# Tuning a nanobody against MlaB, swap by swap

The target is MlaB, an intermembrane phospholipid transport protein from Haemophilus influenzae: MLNWDLQKNNDKITLFLFGELSRSTLLPMWQQRGVFLSASTLDKTIVEWNLSDLQHIDSAGFAALCDFLRECQKLNKTVRLVYPPKQLLTLADLFGLSDWIANFI

The starting binder is a 117-residue nanobody: EVQLVESGGGLVQPGGSLTLSCAASGFTSPLLFMAWYRQAPGKKRELVAFITLGGSTKYMDSVKGRFTISRDNAKNSVYLQMNSLRAEDTAVYYCAALEYDSDLLSWGQGTLVTVSS

Here is the predicted structure of the unmutated complex.
């Protein structure tokens, strides 16, 4: 129920998320995070997370996404979130992270 | 249900240090996210720092370089080392955690930190 894809352009890397990022679906992506978050994979200055096909996210998915976003920032990337679902914004408010998340939109 | 017990609060002079501790119990799945929040009188509760199960950390800007969040998974505890304390750090500090199998953050009762000369 969760798929992801990485595309590279001249100046940015786009990570696409498809379907559901939740406690029931996140584990395979979590286990692979050392690959798609590595400095060798993320070799552009901009890392964009495209969420246009993300249909569901829960609290566990949000916590995982927070980890991913911080890891991109630790690599000194300009991080962007595009097409965030309303559920993500609600979760950001519940975690007290709305201002931080807003900086990526 | 996750139980969170904070300790280490107290009265300290400006420039002083405190270590806050939070012991977690009653969970049956991993704690994906642990954090310290604070609430000063008349203010909204705000995130101070978080640490994920993967070890990624984030700090609010005003505490960067002064505060350090850490977790000890063997002891199921999260800590906040607070150095170079200022009057504006005076607040009730709350531990929070998200268990993998829970939809909601769990909260501790809070511990008061007062920074006053």
């Amino acid at each position: 129920m969760l798929n992801w894809d990485l595309q590279k352009n001249n100046d940015k890397i786009t990570l696409f998320l498809f379907g559901e990022l939740s406690r029931s679906t996140l584990l395979p992506m979590w286990q692979q995070r050392g690959v798609f978050l590595s400095a060798s994979t993320l070799d552009k200055t901009i890392v964009e997370w495209n969420l246009s096909d993300l249909q569901h996210i829960d609290s566990a998915g949000f916590a995982a996404l927070c980890d991913f976003l911080r890891e991109c920032q630790k690599l000194n990337k300009t991080v962007r979130l595009v097409y965030p679902p309303k559920q993500l914004l609600t979760l950001a408010d519940l975690f007290g992270l709305s201002d931080w998340i807003a900086n990526f939109i | 249900e996750v139980q969170l017990v904070e300790s280490g609060g107290g009265l300290v002079q400006p420039g002083g240090s405190l270590t806050l501790s939070c012991a977690a119990s009653g969970f049956t799945s991993p704690l994906l996210f642990m954090a310290w929040y604070r609430q000063a009188p008349g203010k909204k509760r705000e995130l101070v720092a978080f640490i994920t199960l993967g070890g990624s950390t984030k700090y609010m800007d005003s505490v960067k370089g002064r505060f350090t969040i850490s977790r000890d998974n063997a002891k199921n505890s999260v800590y906040l080392q607070m150095n170079s304390l200022r009057a504006e750090d005076t607040a009730v500090y709350y531990c929070a955690a998200l268990e993998y199998d829970s939809d909601l953050l769990s909260w501790g009762q809070g511990t008061l930190v007062t920074v006053s000369s």

The site is mostly helical. The target offers a hydrophobic patch (F95, L97, W100), a charged stretch (D67, R70, E71), the small residues S59 and A60, and a loop bearing R23. The binder's CDR2 lies along the charged stretch, CDR3 reaches toward R23, and framework and CDR residues share the hydrophobic patch.

Numbering is sequential along each chain, not by an antibody scheme. Every swap is in the binder, and each mutant is built on and compared with the incumbent, the best design so far. All structures and binding outcomes here are computed predictions, not measurements.

Mutant 1 is G54->L + K58->I. G54 only grazes target W30, R33 and D67, while K58 rests against target R70 and W100. Computed against the starting design, the pair is about flat for binding and is set aside. L54 settles onto the residues glycine grazed and I58 adds target L97, but binder F50 loses target R70 and W100. The gains and losses may cancel.

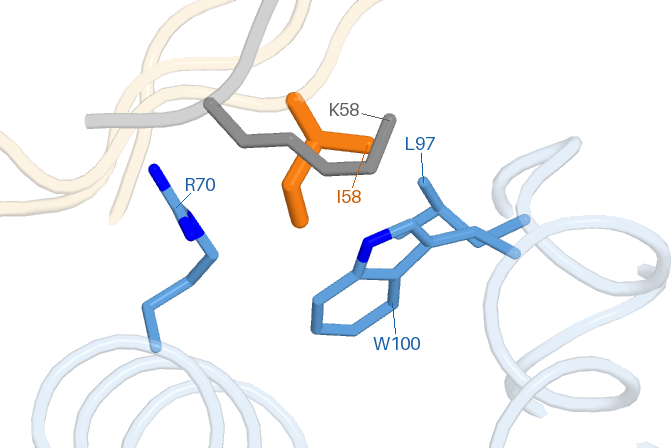
K58->I beside target R70, L97 and W100, with the old side chain gray, the new one orange and target residues blue. Only one of the repeated predictions is pictured each time, with dashes for its possible hydrogen bonds; the discussion ignores those that don't recur across predictions.

Mutant 2 is K58->Y + Y100->E. K58 touches target R70 and W100, and binder Y100 lies against target R23 and hydrogen-bonds to it. The pair likely favors complex formation and becomes the incumbent. Y58 keeps lysine's partners and adds target L97, while E100 retains only a backbone hydrogen bond to R23. An aromatic ring plausibly suits the broad faces of arginine and tryptophan, though neither swap can take sole credit.

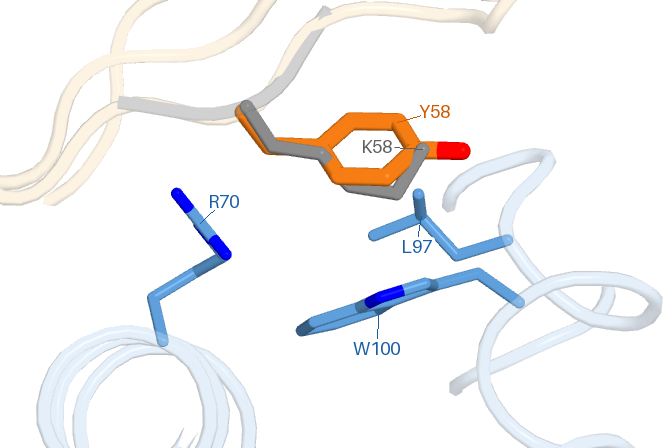
K58->Y beside target R70, L97 and W100.

Mutant 3 is S102->E, at a CDR3 serine whose backbone hydrogen-bonds to target R23. The predicted interaction gains strength over the incumbent, and the swap is kept. E102 has no lasting contact with the target, so contacts do not explain the gain. Longer-range attraction to R23 is one possibility.

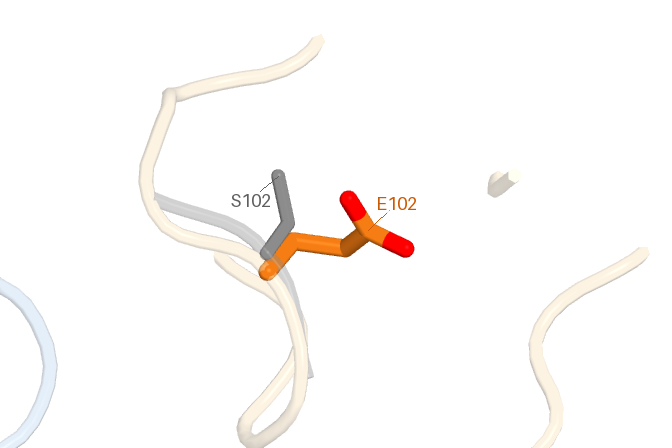
S102->E, with no target residue near enough to draw.

Mutant 4 is S56->V. This CDR2 serine sits against target D67 and hydrogen-bonds to both D67 and E71. The modelled interface binds far worse, so serine stays. No reliable bound arrangement emerges. Valine has no hydroxyl to offer the two carboxylates, and its greasy, branched side chain probably crowds a tight polar spot.

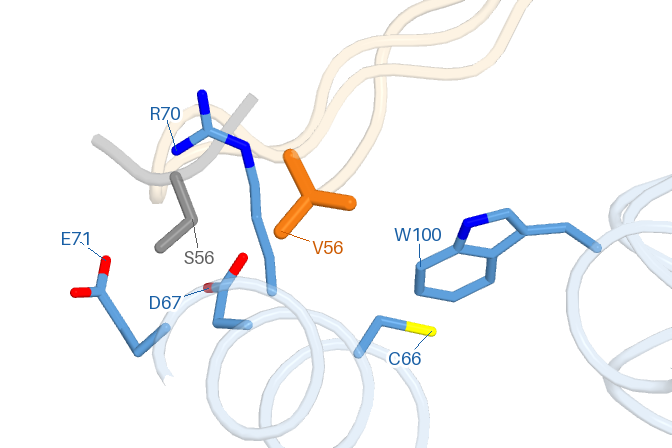
S56->V with target C66, D67, R70, E71 and W100.

Mutant 5 is E99->D + E100->L. In the incumbent, E99 has no persistent partner and E100 just brushes target R23 and A60. The computed effect is slightly positive for binding, and both swaps carry forward. D99 also lacks a partner, but L100 lies against R23 and makes a backbone hydrogen bond to it. Binder L32 and L53 both pick up target W30. Leucine may suit the hydrocarbon stem of R23, although an indirect contribution from D99 cannot be excluded.

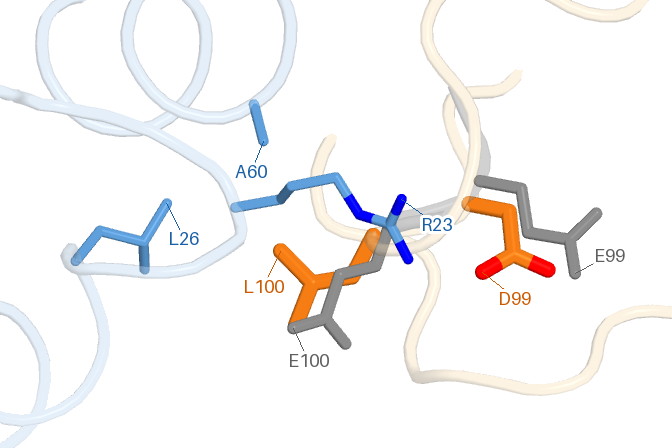
E99->D + E100->L with target R23, L26 and A60.

Mutant 6 is L98->N, at a CDR3 leucine that leans on target S59. The swap likely disfavors complex formation and is dropped. N98 keeps the contact and adds a hydrogen bond to S59, but binder D103 loses its backbone bond to that same serine. Trading one hydrogen bond for another may not repay the cost of pulling a polar amide out of water.

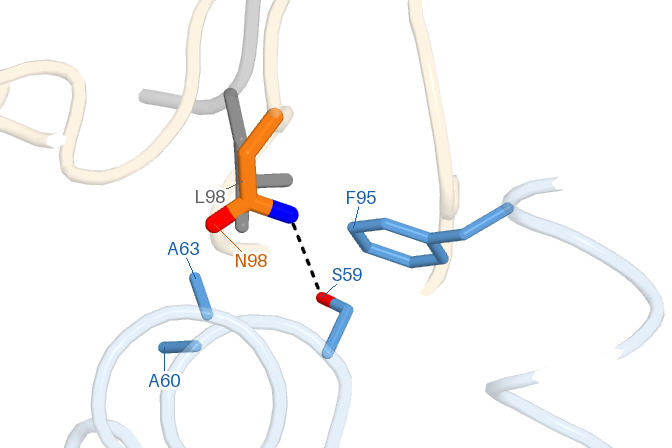
L98->N with target S59, A60, A63 and F95.

Mutant 7 is G54->R + T57->V. G54 skims target W30, R33 and D67, and the backbone of T57 hydrogen-bonds to target R70. The predicted interaction loses a great deal of strength against the incumbent, which stays. V57 preserves the backbone bond. R54 reaches W30 and R33, placing its positive charge beside that of R33. Repulsion is a reasonable suspect, since neutral leucine appears tolerated here in mutant 1, but V57 may share the blame.

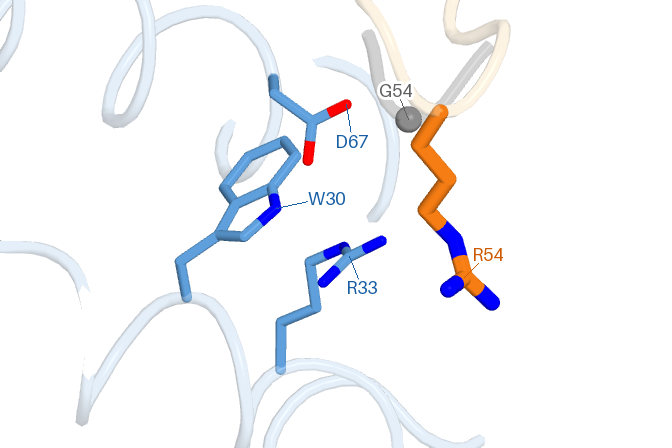
G54->R with target W30, R33 and D67.

Mutant 8 is T52->R + L100->D. T52 touches and hydrogen-bonds to target D67, while L100 holds target R23 through side-chain contact and a backbone bond. This interface is expected to bind far worse, and neither swap is kept. The binder's placement is too uncertain to assign new contacts. Arginine could pair with D67 in principle, but it may be too long for threonine's place, and aspartate gives up leucine's nonpolar surface.

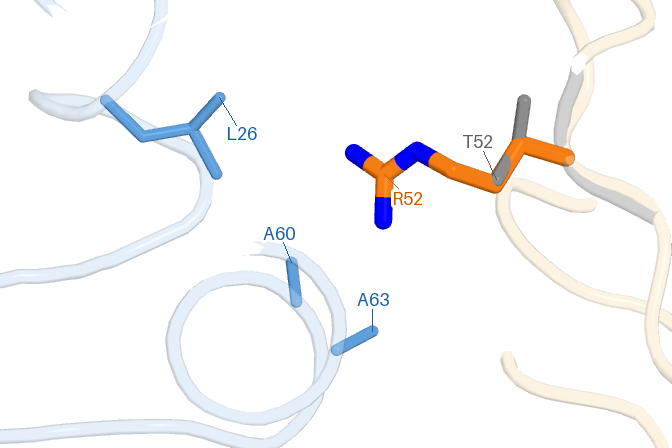
T52->R with target L26, A60 and A63, the old binder laid onto the new pose.

Mutant 9 is Y58->R + D101->S. Y58 covers target R70, L97 and W100, whereas D101 hardly reaches target R23. Computed against the incumbent, the pair is negative for binding and is discarded. R58 keeps R70 and W100 but loses L97, S101 has no stable partner, and binder L100 no longer rests on R23. The result fits a preference for a ring at 58, without isolating it.

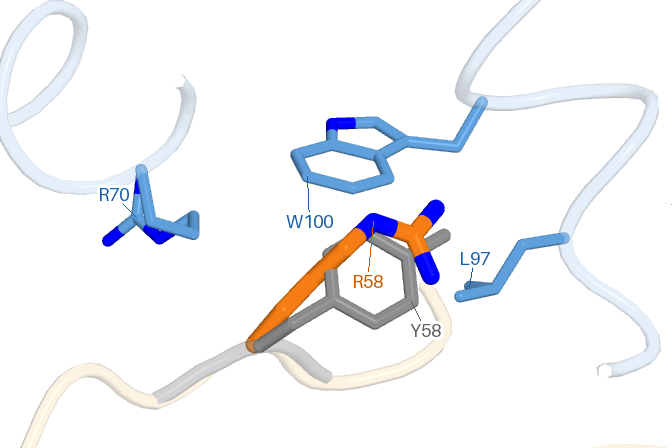
Y58->R beside target R70, L97 and W100.

Mutant 10 is L53->E + G55->K, both in CDR2. L53 rests on target W30, and G55 grazes target D67. The pair likely leaves complex formation about unaffected, so the incumbent stands. E53 hydrogen-bonds to W30 and forms a salt bridge with target R33, while K55 finds no lasting partner. Binder D103 loses its backbone bond to target S59. The new polar contacts may only make up for what is given away.

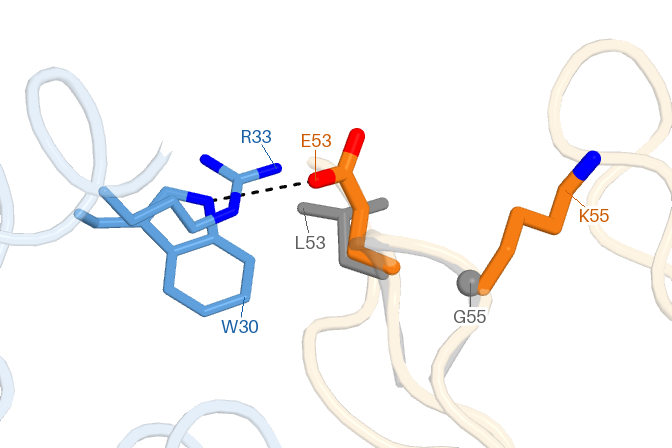
L53->E + G55->K with target W30 and R33.

Mutant 11 is D101->G + L104->G. D101 brushes target R23, and L104 has no consistent target contact. The modelled interaction roughly keeps the strength of the incumbent, and the swaps are not adopted. G101 still brushes R23, and G104 just reaches target S59. Removing both side chains changes little, which suggests that they contribute little to the interface.

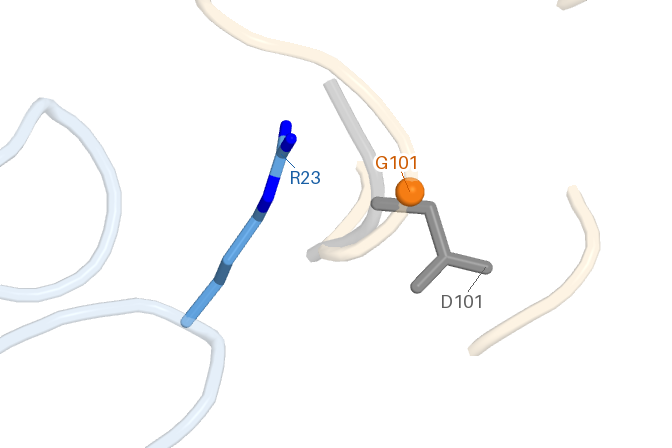
D101->G beside target R23.

Mutant 12 is L32->F + T57->W. In CDR1, L32 nestles against target W30, A60 and A63, while T57 makes its backbone bond to target R70. The interface is predicted to bind worse, so the incumbent remains. F32 gains target L26 and A64 but loses A60, and W57 keeps the bond while also leaning on R70. Elsewhere, binder L53 slips off W30 and binder L100 loosens against target R23. The larger rings may make their contacts at other residues' expense.

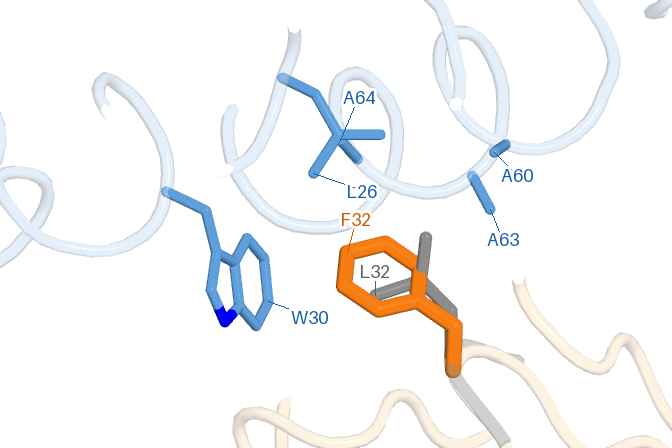
L32->F with target L26, W30, A60, A63 and A64.

Mutant 13 is F33->I + D103->Q. Binder F33 sits on target A63 and F95. D103 makes a backbone bond to target S59 and lies near the like-charged target D58. The computed effect is strongly negative for binding, and the pair is dropped. There is no dependable model of this complex. Glutamine should ease the charge repulsion, which makes the lost aromatic ring a plausible cause, but D103 could also matter for the shape of CDR3.

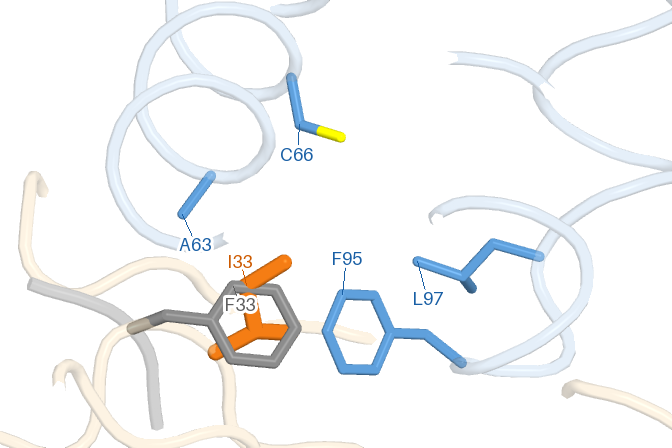
F33->I with target A63, C66, F95 and L97.

Mutant 14 is L32->I + D101->Y. L32 contacts target W30, A60 and A63, and D101 sits at the fringe of target R23. The swaps likely make little difference to complex formation and are left behind. I32 keeps A63 and trades its other partners for target L26, while Y101 lies against R23. Position 32 seems to accept another aliphatic residue of the same size, unless Y101 is masking a loss.

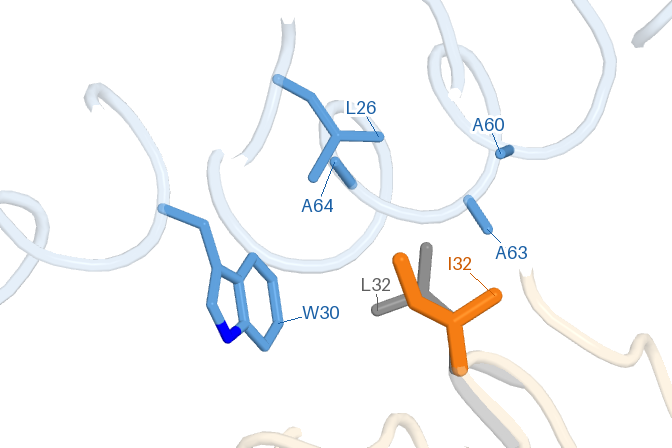
L32->I with target L26, W30, A60, A63 and A64.

Mutant 15 is L100->Y, restoring the starting residue where leucine lies along target R23 and bonds to it through the backbone. The predicted interaction loses a little strength against the incumbent, so leucine stays. Y100 keeps those contacts, adds a hydrogen bond to the R23 backbone and reaches target L26. However, binder L32 loses target W30 and A63, hinting that the ring nudges CDR1 out of place.

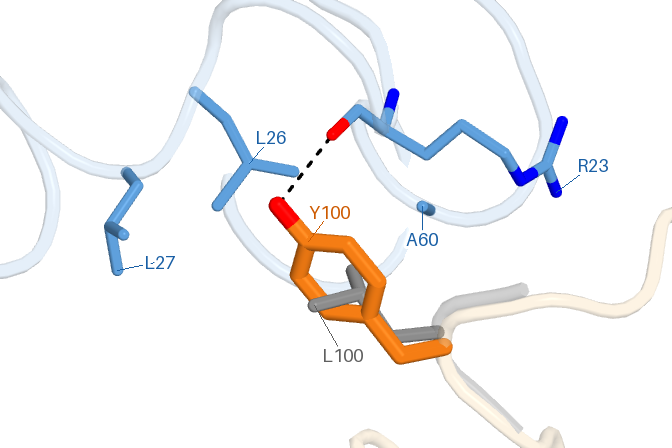
L100->Y with target R23, L26, L27 and A60.

The best design overall is mutant 5, which differs from the start by K58->Y + E99->D + Y100->L + S102->E. It is predicted to bind far better than the start, with a confidently modelled interface.

Its sequence is: EVQLVESGGGLVQPGGSLTLSCAASGFTSPLLFMAWYRQAPGKKRELVAFITLGGSTYYMDSVKGRFTISRDNAKNSVYLQMNSLRAEDTAVYYCAALDLDEDLLSWGQGTLVTVSS

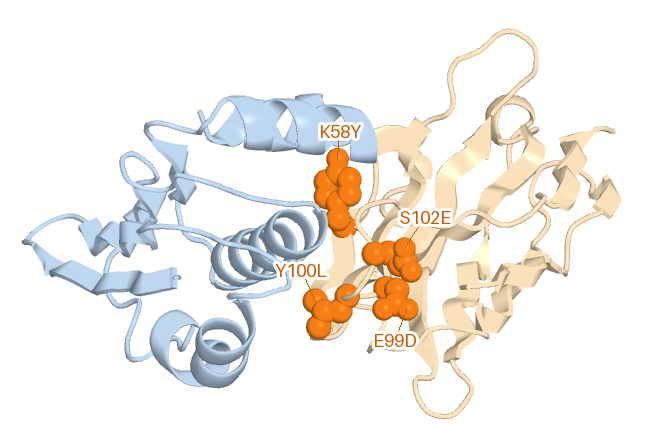
The final complex, with the target pale blue, the binder pale orange and side chains that differ from the start as orange spheres.

What does MlaB want from a binder? The predictions favor aromatic and aliphatic cover for its hydrophobic patch: binder F33, Y37 and L105 on target F95, binder L47 on target L97, and binder F50 and Y58 across target R70, L97 and W100. Opposite target D67 and E71, they favor small hydroxyl side chains, most clearly S56 and probably T52.

Leucine suits binder positions 98 and 100, facing target S59 and R23, and a medium aliphatic residue appears to suit 32. Glutamate is favored over serine at 102 despite making no lasting contact. Backbone hydrogen bonds at binder 57, 100 and 103 complete the interface, while 53, 55, 101 and 104 look more forgiving.

The predictions argue against valine at binder 56 and asparagine at 98. With less certainty, because the swaps come in pairs, they also discourage arginine at 52, 54 or 58, large rings at 32 and 57, and losing the ring at 33. An added contact is worth judging by what it displaces elsewhere.